# Editing a minibinder against an Aspergillus crystallin-domain protein

The binder covers a hydrophobic helical stretch of its target, along with neighbouring strands and arginine-rich loops. The target is a beta/gamma crystallin 'Greek key' domain-containing protein from Aspergillus, possibly just one domain of it.

Target sequence: MRSSSFLILATALLPSAFARILSEVGTLYSGPNANGYKQWAKIDGRCRRLNPRLAENVGSLYIGEGASCDLFEDTRCEKYVYEVKPTGEDNLFDSGVGYISNSVRCDYFKDVYRVQDF

Starting binder, 85 residues: MSLREELIELGDRYLEILESSPDREAAFAELQRLVREAIDRFKAERGMEPDDFFDELQQVMYDVDPEDEENNVIMMAVFLVVEEQ

Structure prediction before any mutation:
Amino acid sequence: MRSSSFLILATALLPSAFARILSEVGTLYSGPNANGYKQWAKIDGRCRRLNPRLAENVGSLYIGEGASCDLFEDTRCEKYVYEVKPTGEDNLFDSGVGYISNSVRCDYFKDVYRVQDF
Amino acid sequence: MSLREELIELGDRYLEILESSPDREAAFAELQRLVREAIDRFKAERGMEPDDFFDELQQVMYDVDPEDEENNVIMMAVFLVVEEQ
Repeated sequence: MRSSSFLILATALLPSAFARILSEVGTLYSGPNANGYKQWAKIDGRCRRLNPRLAENVGSLYIGEGASCDLFEDTRCEKYVYEVKPTGEDNLFDSGVGYISNSVRCDYFKDVYRVQDF
Repeated sequence: MSLREELIELGDRYLEILESSPDREAAFAELQRLVREAIDRFKAERGMEPDDFFDELQQVMYDVDPEDEENNVIMMAVFLVVEEQ
């Protein structure tokens, strides 16, 4: 249906929108080094169940400055496993975290690194 | 037509608009407007809040072809429309 020859063109033509979205989400991948299936997790402090492709199969996760993502063993963000800090983790399988994570919650820091109240 | 199918067709329409328009940001803004109309219809018909179906829709679209840049652009528009609400 869709032409694969234009894969880079559409995204490359919208850098301002793409950059804005990336600053507002944690980006999870099923493979290491930003490979495989992708899920965006909004940075809003809400628990998000991992997609079936990423449940117990999180290879990497990226998050911008000023925020972090917590990974959990259950699907309801109750059994904490690991915190991914900026700018992310290229390989969550090395630690075993990516094999046992089933939900994610990303939120902004409330410390001195975040000065949005100004 | 399902919301997914409609959004995919809007992505194709975006590429057509981009061919006829030198301003890619204007073409994307038009895509956002059309996506907003589609989401508003779907929300009214189903009674779902945008946040409730965004993760589900993202899963469906990225599961089909996770490296499809057209799907990525569509999801960018969906994300921004959901943020408005």

Every structure here, and every verdict on an edit's effect on binding, comes from computation rather than measurement. Residues belong to the binder unless marked as the target's. Each variant is built on and compared with the current lead, initially the starting design.

## 1. What does Tyr62Met do in the loop after helix 3?

Prediction: The variant ranks lower. Tyr62 rests against target Lys38, whereas the methionine variant cannot be placed reliably. A flexible chain may be a poor substitute for the broad ring.

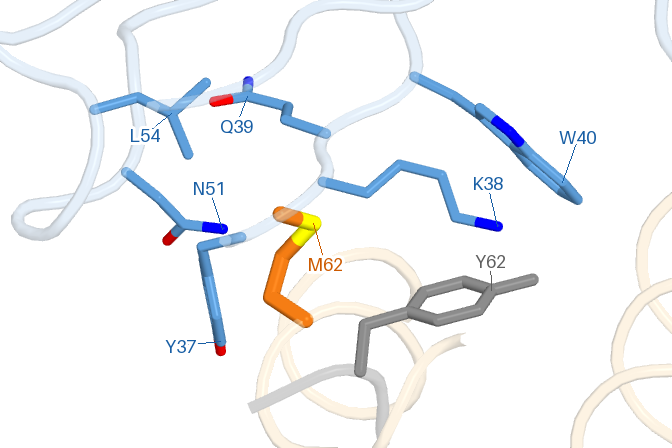
Tyr62Met near target Tyr37, Lys38 and Trp40, with the old side chain gray, the new one orange and target residues blue. These views use one predicted model apiece and draw its polar contacts as dashes; the text goes by what most predictions agree on, which may be fewer bonds.

## 2. How does Phe79Met fare in helix 4?

Prediction: The modelled interaction gets weaker. Phe79 lies against target Ile21, Glu24 and Val25, and with methionine the binding mode becomes uncertain. Hydrophobicity alone seems insufficient here.

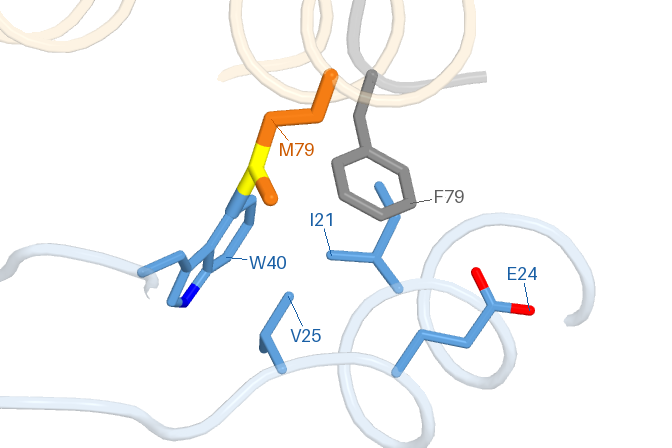
Phe79Met beside target Ile21, Glu24, Val25 and Trp40.

## 3. What comes of Asp63Glu + Glu70Asp?

Prediction: This variant ranks higher and becomes the current lead. Loop residue 63 gives up its salt bridge to target Arg53, and helix 4 residue 70 stops grazing target Arg2. The binder shifts: Glu56 pairs with target Arg49, Gln59 hydrogen-bonds to that arginine's backbone, and Tyr62 moves from target Lys38 to target Arg53. Both edits preserve charge, so the benefit may come from this repositioning.

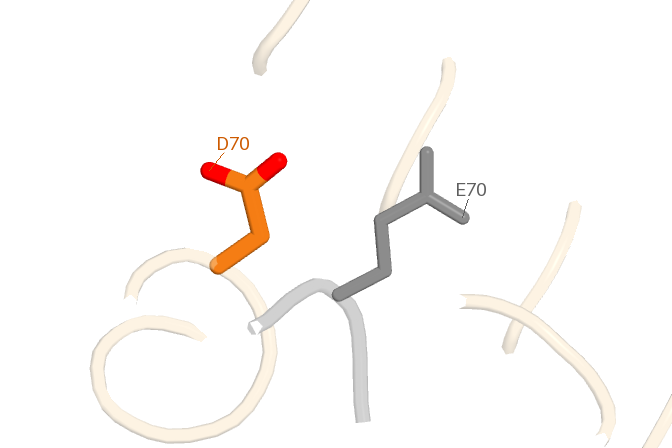
Glu70Asp, with the old binder laid onto the new pose and no target residue close enough to draw.

## 4. What happens with Val82Asp in helix 4?

Prediction: Predicted affinity is far lower. Val82 only brushes target Lys42, yet aspartate leaves no dependable complex. That contact hardly explains the drop, though aspartate's poor fit in helices may contribute.

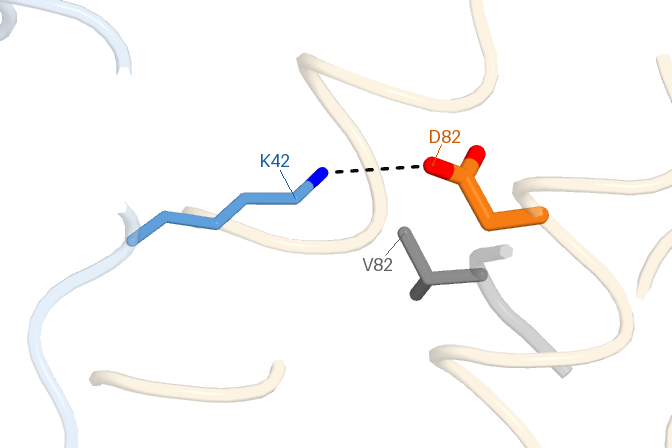
Val82Asp beside target Lys42.

## 5. Does the loop edit Asp68Ser matter?

Prediction: The predicted effect is negative. Asp68 skims target Lys38, while serine makes no lasting contact. Elsewhere, Glu56 and Gln59 lose their bonds to target Arg49, suggesting an indirect cost.

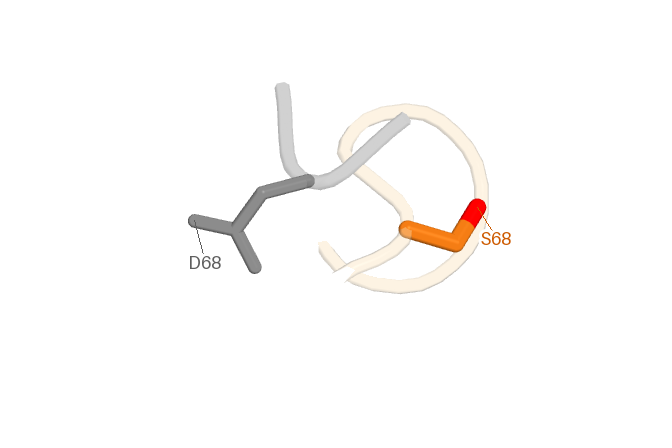
Asp68Ser, with the old binder laid onto the new pose and no target residue in range.

## 6. How does Asp51Asn affect helix 3?

Prediction: The edit is predicted to diminish binding. Asp51 forms a salt bridge with target Lys42 but sits near target Asp44, another acid. Asparagine only grazes target Lys42 and Arg46, and the bonds to target Arg49 disappear. The lost attraction may outweigh any relief from repulsion.

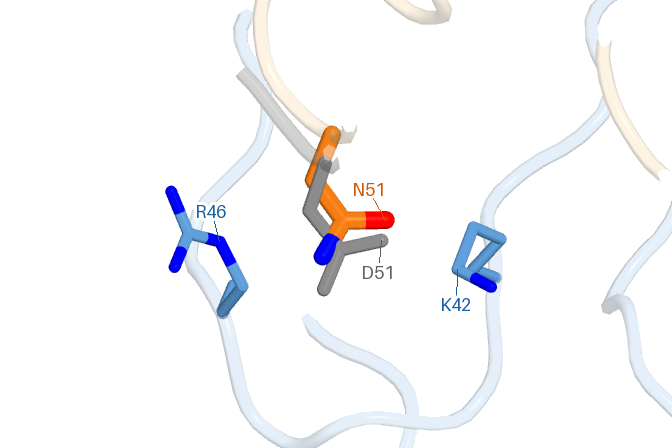
Asp51Asn near target Lys42 and Arg46.

## 7. What about Glu25Val + Phe79Lys + Leu80Ile?

Prediction: The variant ranks far lower. In the current lead, Glu25 in helix 2 meets target Leu13, while Phe79 and Leu80 cover target Ile21 and Ala17, respectively. The variant has no trustworthy placement. Putting a charge on this hydrophobic surface is a plausible cause, although the edits are not separated.

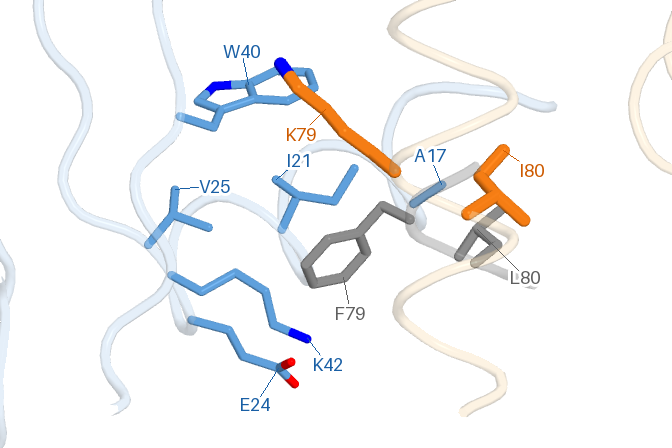
Phe79Lys + Leu80Ile laid onto the earlier pose, near target Ala17, Ile21, Glu24 and Lys42.

## 8. Where does Asp51Asn + Leu57Phe + Asn72Glu land?

Prediction: Predicted affinity is far higher, making this the current lead. In helix 4, Glu72 turns a hydrogen bond with target Lys38 into a salt bridge and leans on target Phe18. In helix 3, Asn51 hydrogen-bonds to target Lys42 in place of a salt bridge, while residue 57 has no stable target contact in either form. The binder also shifts. Since Asp51Asn alone ranks lower, the new charge pair is an appealing explanation, but no variant isolates it.

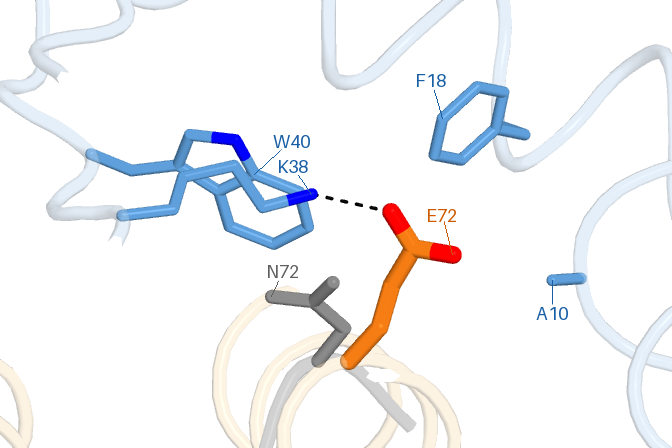
Asn72Glu among target Ala10, Phe18, Lys38 and Trp40.

## 9. What follows from Glu56Ala + Phe79Ala?

Prediction: The modelled interaction gets much weaker. The edits remove the helix 3 acid that pairs with target Arg49 and the ring that covers target Ile21, Glu24, Val25 and Lys42. No convincing complex emerges, and either loss could be responsible.

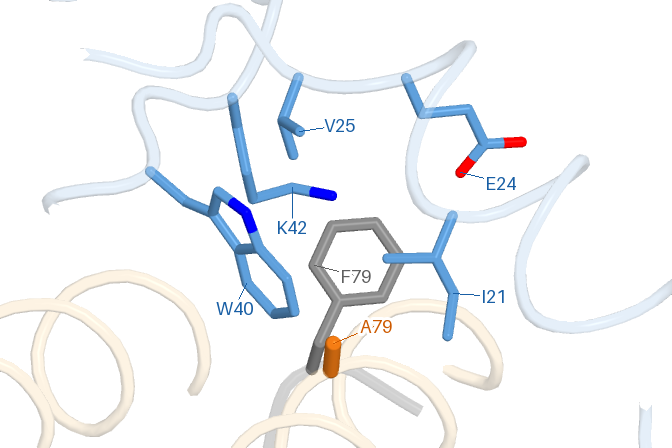
Phe79Ala facing target Ile21, Glu24, Val25 and Lys42.

## 10. How does Leu18Ile + Met61Phe compare?

Prediction: It ranks far lower. Residue 18 in helix 1 has no regular target partner before or after, and loop residue 61 loses only a faint touch on target Tyr37. The backbones of Gln58 and Gln59 let go of target Asn51, and that of Tyr62 releases target Tyr37. The edited residues' own contacts do not explain so large a drop.

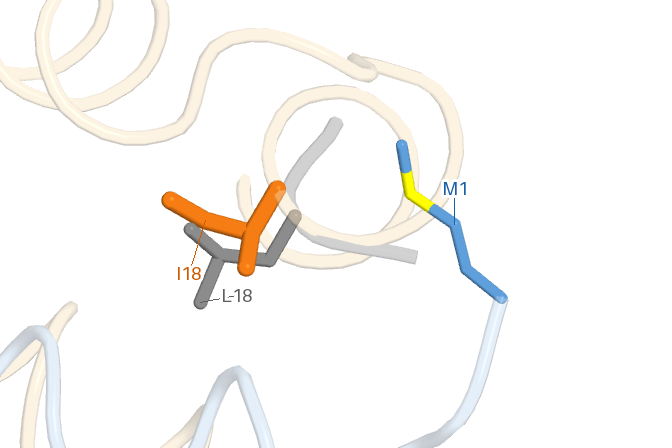
Leu18Ile near target Met1.

## 11. What is the effect of Gln59Glu + Met61Leu + Tyr62Met?

Prediction: The predicted effect is negative. Residue 59 in helix 3 trades hydrogen bonds to the backbone of target Arg49 and Leu50 for a salt bridge with that arginine. Leu61 loses a light contact with target Tyr37, and Met62 merely skims the surface where tyrosine lay against target Tyr37, Pro52 and Arg53. The added charge pair apparently cannot offset these losses.

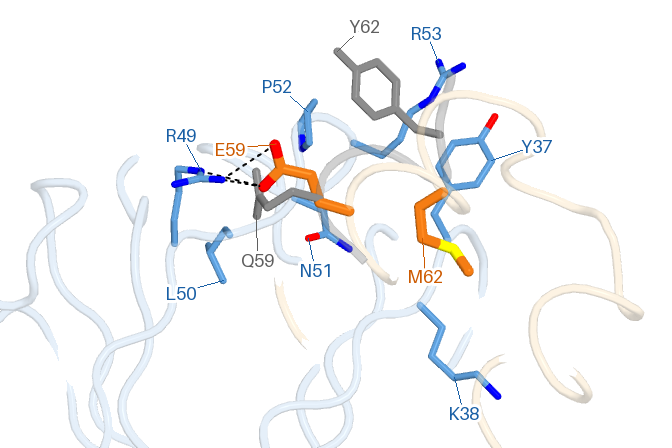
Gln59Glu + Tyr62Met near target Tyr37, Arg49, Asn51 and Arg53.

## 12. What does Tyr62Phe change?

Prediction: Predicted affinity is lower. The ring leaves target Tyr37, Pro52 and Arg53 for target Lys38 and Trp40, the binder shifts, and Gln59 loses contacts with target Arg49. Only a hydroxyl is removed, so that group probably helps determine where the ring settles.

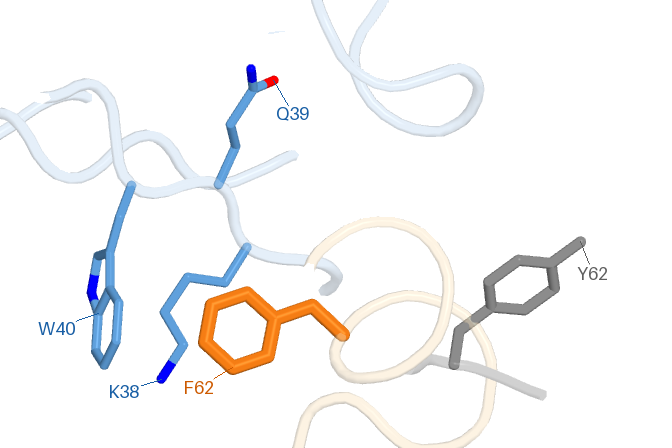
Tyr62Phe near target Lys38, Gln39 and Trp40, with the old binder laid onto the new pose.

## 13. How does Gln58Arg + Asp70Glu + Phe79Tyr fare?

Prediction: The combination is predicted to diminish binding sharply. In the current lead, Gln58 in helix 3 hydrogen-bonds to the backbone of target Trp40, Phe79 sits on the patch around target Ile21, and Asp70 has no consistent partner. The variant's placement is unresolved. Arginine may suit this basic surface poorly, but its share of the loss is unknown.

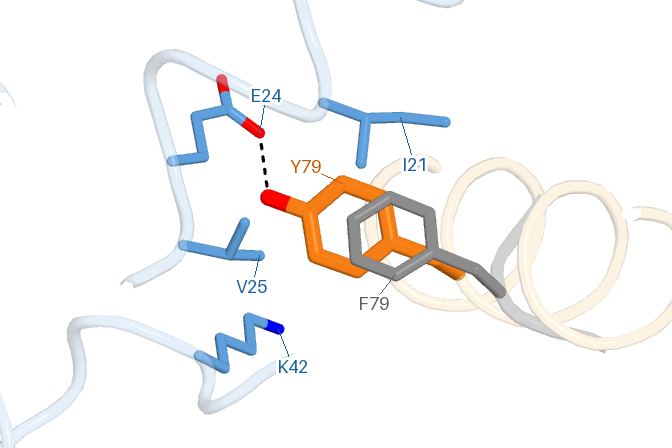
Phe79Tyr beside target Ile21, Glu24, Val25 and Lys42.

## 14. What does Asp68Ser do in the current lead?

Prediction: The variant ranks higher and becomes the current lead. Neither side chain steadily touches the target. Gln58 gains packing against target Trp40, and Tyr62 exchanges its hydrogen bond with target Tyr37 for one to the backbone of target Lys38, while Glu72 leaves target Phe18. The same edit ranks lower in variant 5, so its effect seems indirect and dependent on the surrounding sequence.

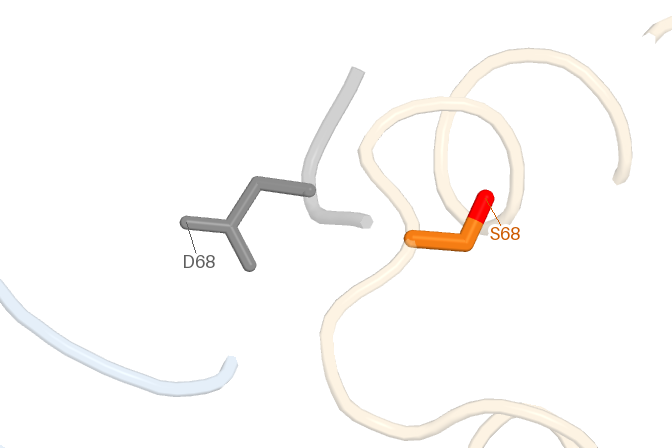
Asp68Ser, with the old binder superimposed on the new pose and no target residue near enough to show.

## 15. What results from Phe28Leu + Tyr62Met + Phe79Tyr?

Prediction: The modelled interaction gets weaker. Leu28 in helix 2 keeps the contact with target Leu14. Tyr79 adds a hydrogen bond to target Glu24 but leaves target Val25. Met62 loses tyrosine's packing against target Tyr37 and its bond to the backbone of target Lys38. Given variant 1, this edit is a likely contributor.

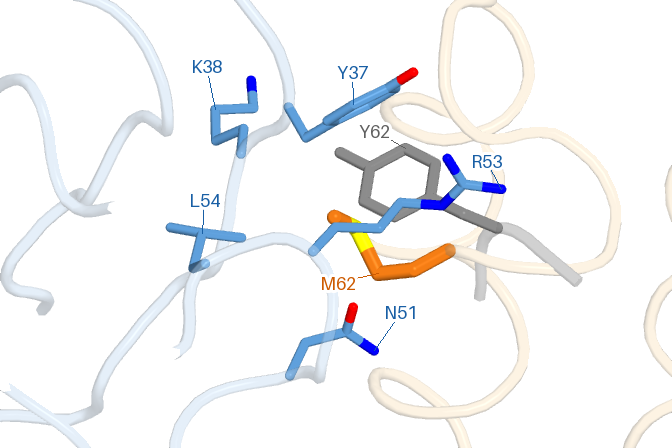
Tyr62Met among target Tyr37, Lys38, Asn51 and Arg53.

## 16. Where does Glu56Arg + Gln59Ser + Glu69Asp rank?

Prediction: It ranks far lower. Reversing the charge at 56 removes the salt bridge to target Arg49. Ser59, probably too short, loses glutamine's bonds to the backbone of target Arg49 and Leu50. Residue 69 in helix 4 stays marginal near target Leu7, so the lost hold on the target's loop is the likelier cause.

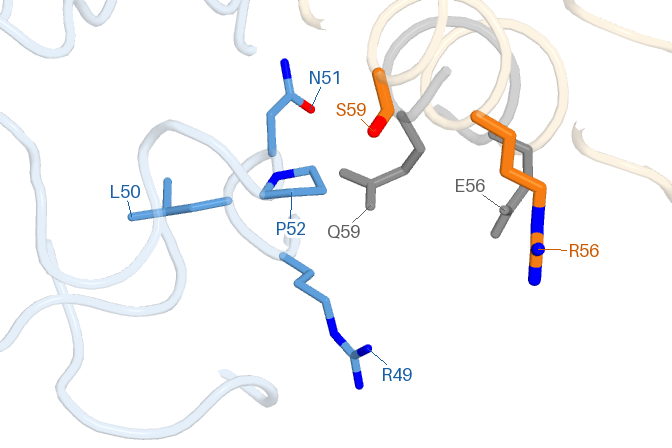
Gln59Ser + Glu56Arg beside target Arg49, Leu50, Asn51 and Pro52.

## 17. What happens with Asp52Glu + Pro66Asn?

Prediction: The predicted effect is strongly negative. In helix 3, residue 52 and the unedited Asp55 both lose salt bridges to target Arg46. Loop residue 66 moves from target Arg53 to target Tyr37. A longer acid may misplace its charge, and removing proline may loosen the loop.

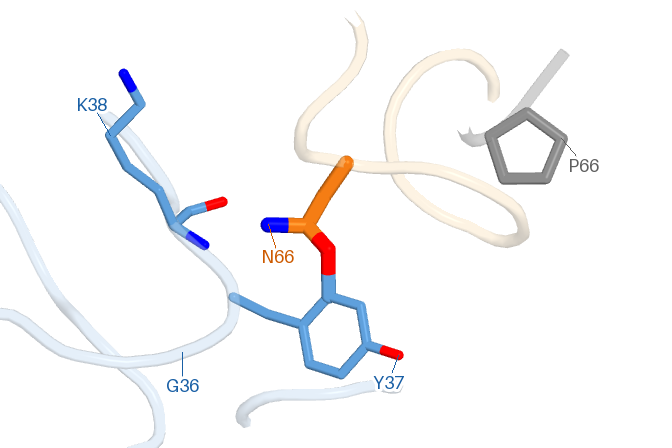
Pro66Asn near target Gly36, Tyr37 and Lys38, with the old binder laid onto the new pose.

## 18. How does Phe28Met + Asn51Lys + Glu83Gln compare?

Prediction: Predicted affinity is far lower. In the current lead, Phe28 covers target Leu14, Asn51 hydrogen-bonds to target Lys42, and Glu83 in helix 4 forms salt bridges with target Arg20 and Lys42. The variant yields no reliable arrangement. Adding a positive charge and removing a negative one beside the same lysine is plausibly unfavorable.

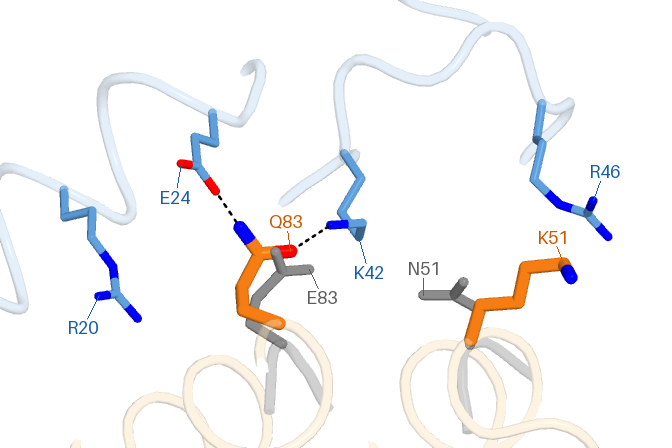
Glu83Gln + Asn51Lys near target Arg20, Glu24, Lys42 and Arg46.

## What does this target want from a binder?

The best design is variant 14, which ranks far higher than the start and carries Asp51Asn + Leu57Phe + Asp63Glu + Asp68Ser + Glu70Asp + Asn72Glu.

Final sequence: MSLREELIELGDRYLEILESSPDREAAFAELQRLVREAIDRFKAERGMEPNDFFDEFQQVMYEVDPESEDNEVIMMAVFLVVEEQ

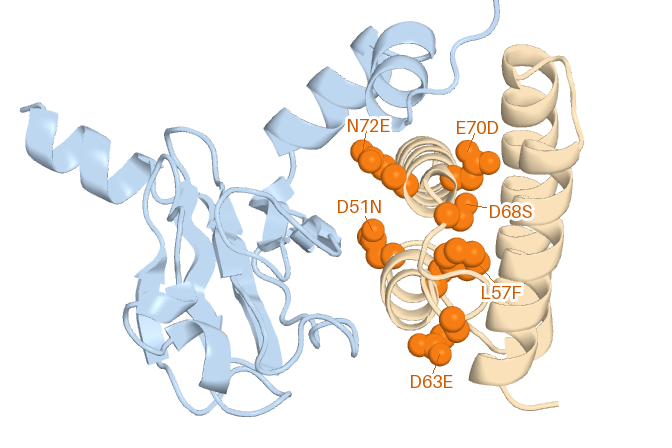
The final complex, with the target pale blue, the binder pale orange and side chains that differ from the start as orange spheres.

The predictions favor nonpolar side chains over the target's helical stretch: Phe28 on target Leu14, Met76 on target Leu14, Phe18 and Ile21, and Phe79 on target Ile21 and Val25. Across the basic surface they favor acids, with Asp52 and Asp55 at target Arg46, Glu56 at target Arg49, Glu72 at target Lys38, and Glu83 at target Arg20 and Lys42. Gln58, Gln59 and Tyr62 supply hydrogen bonds to the target's backbone.

Single edits give the clearest support for keeping tyrosine at 62 and phenylalanine at 79, and for avoiding aspartate at 82. Combined edits argue more tentatively against positive charges at 51, 56, 58 and 79, and against shortening Gln59. Residues with little target contact also appear to matter: the predictions favor serine at 68 only once Asn51, Phe57 and Glu72 are in place.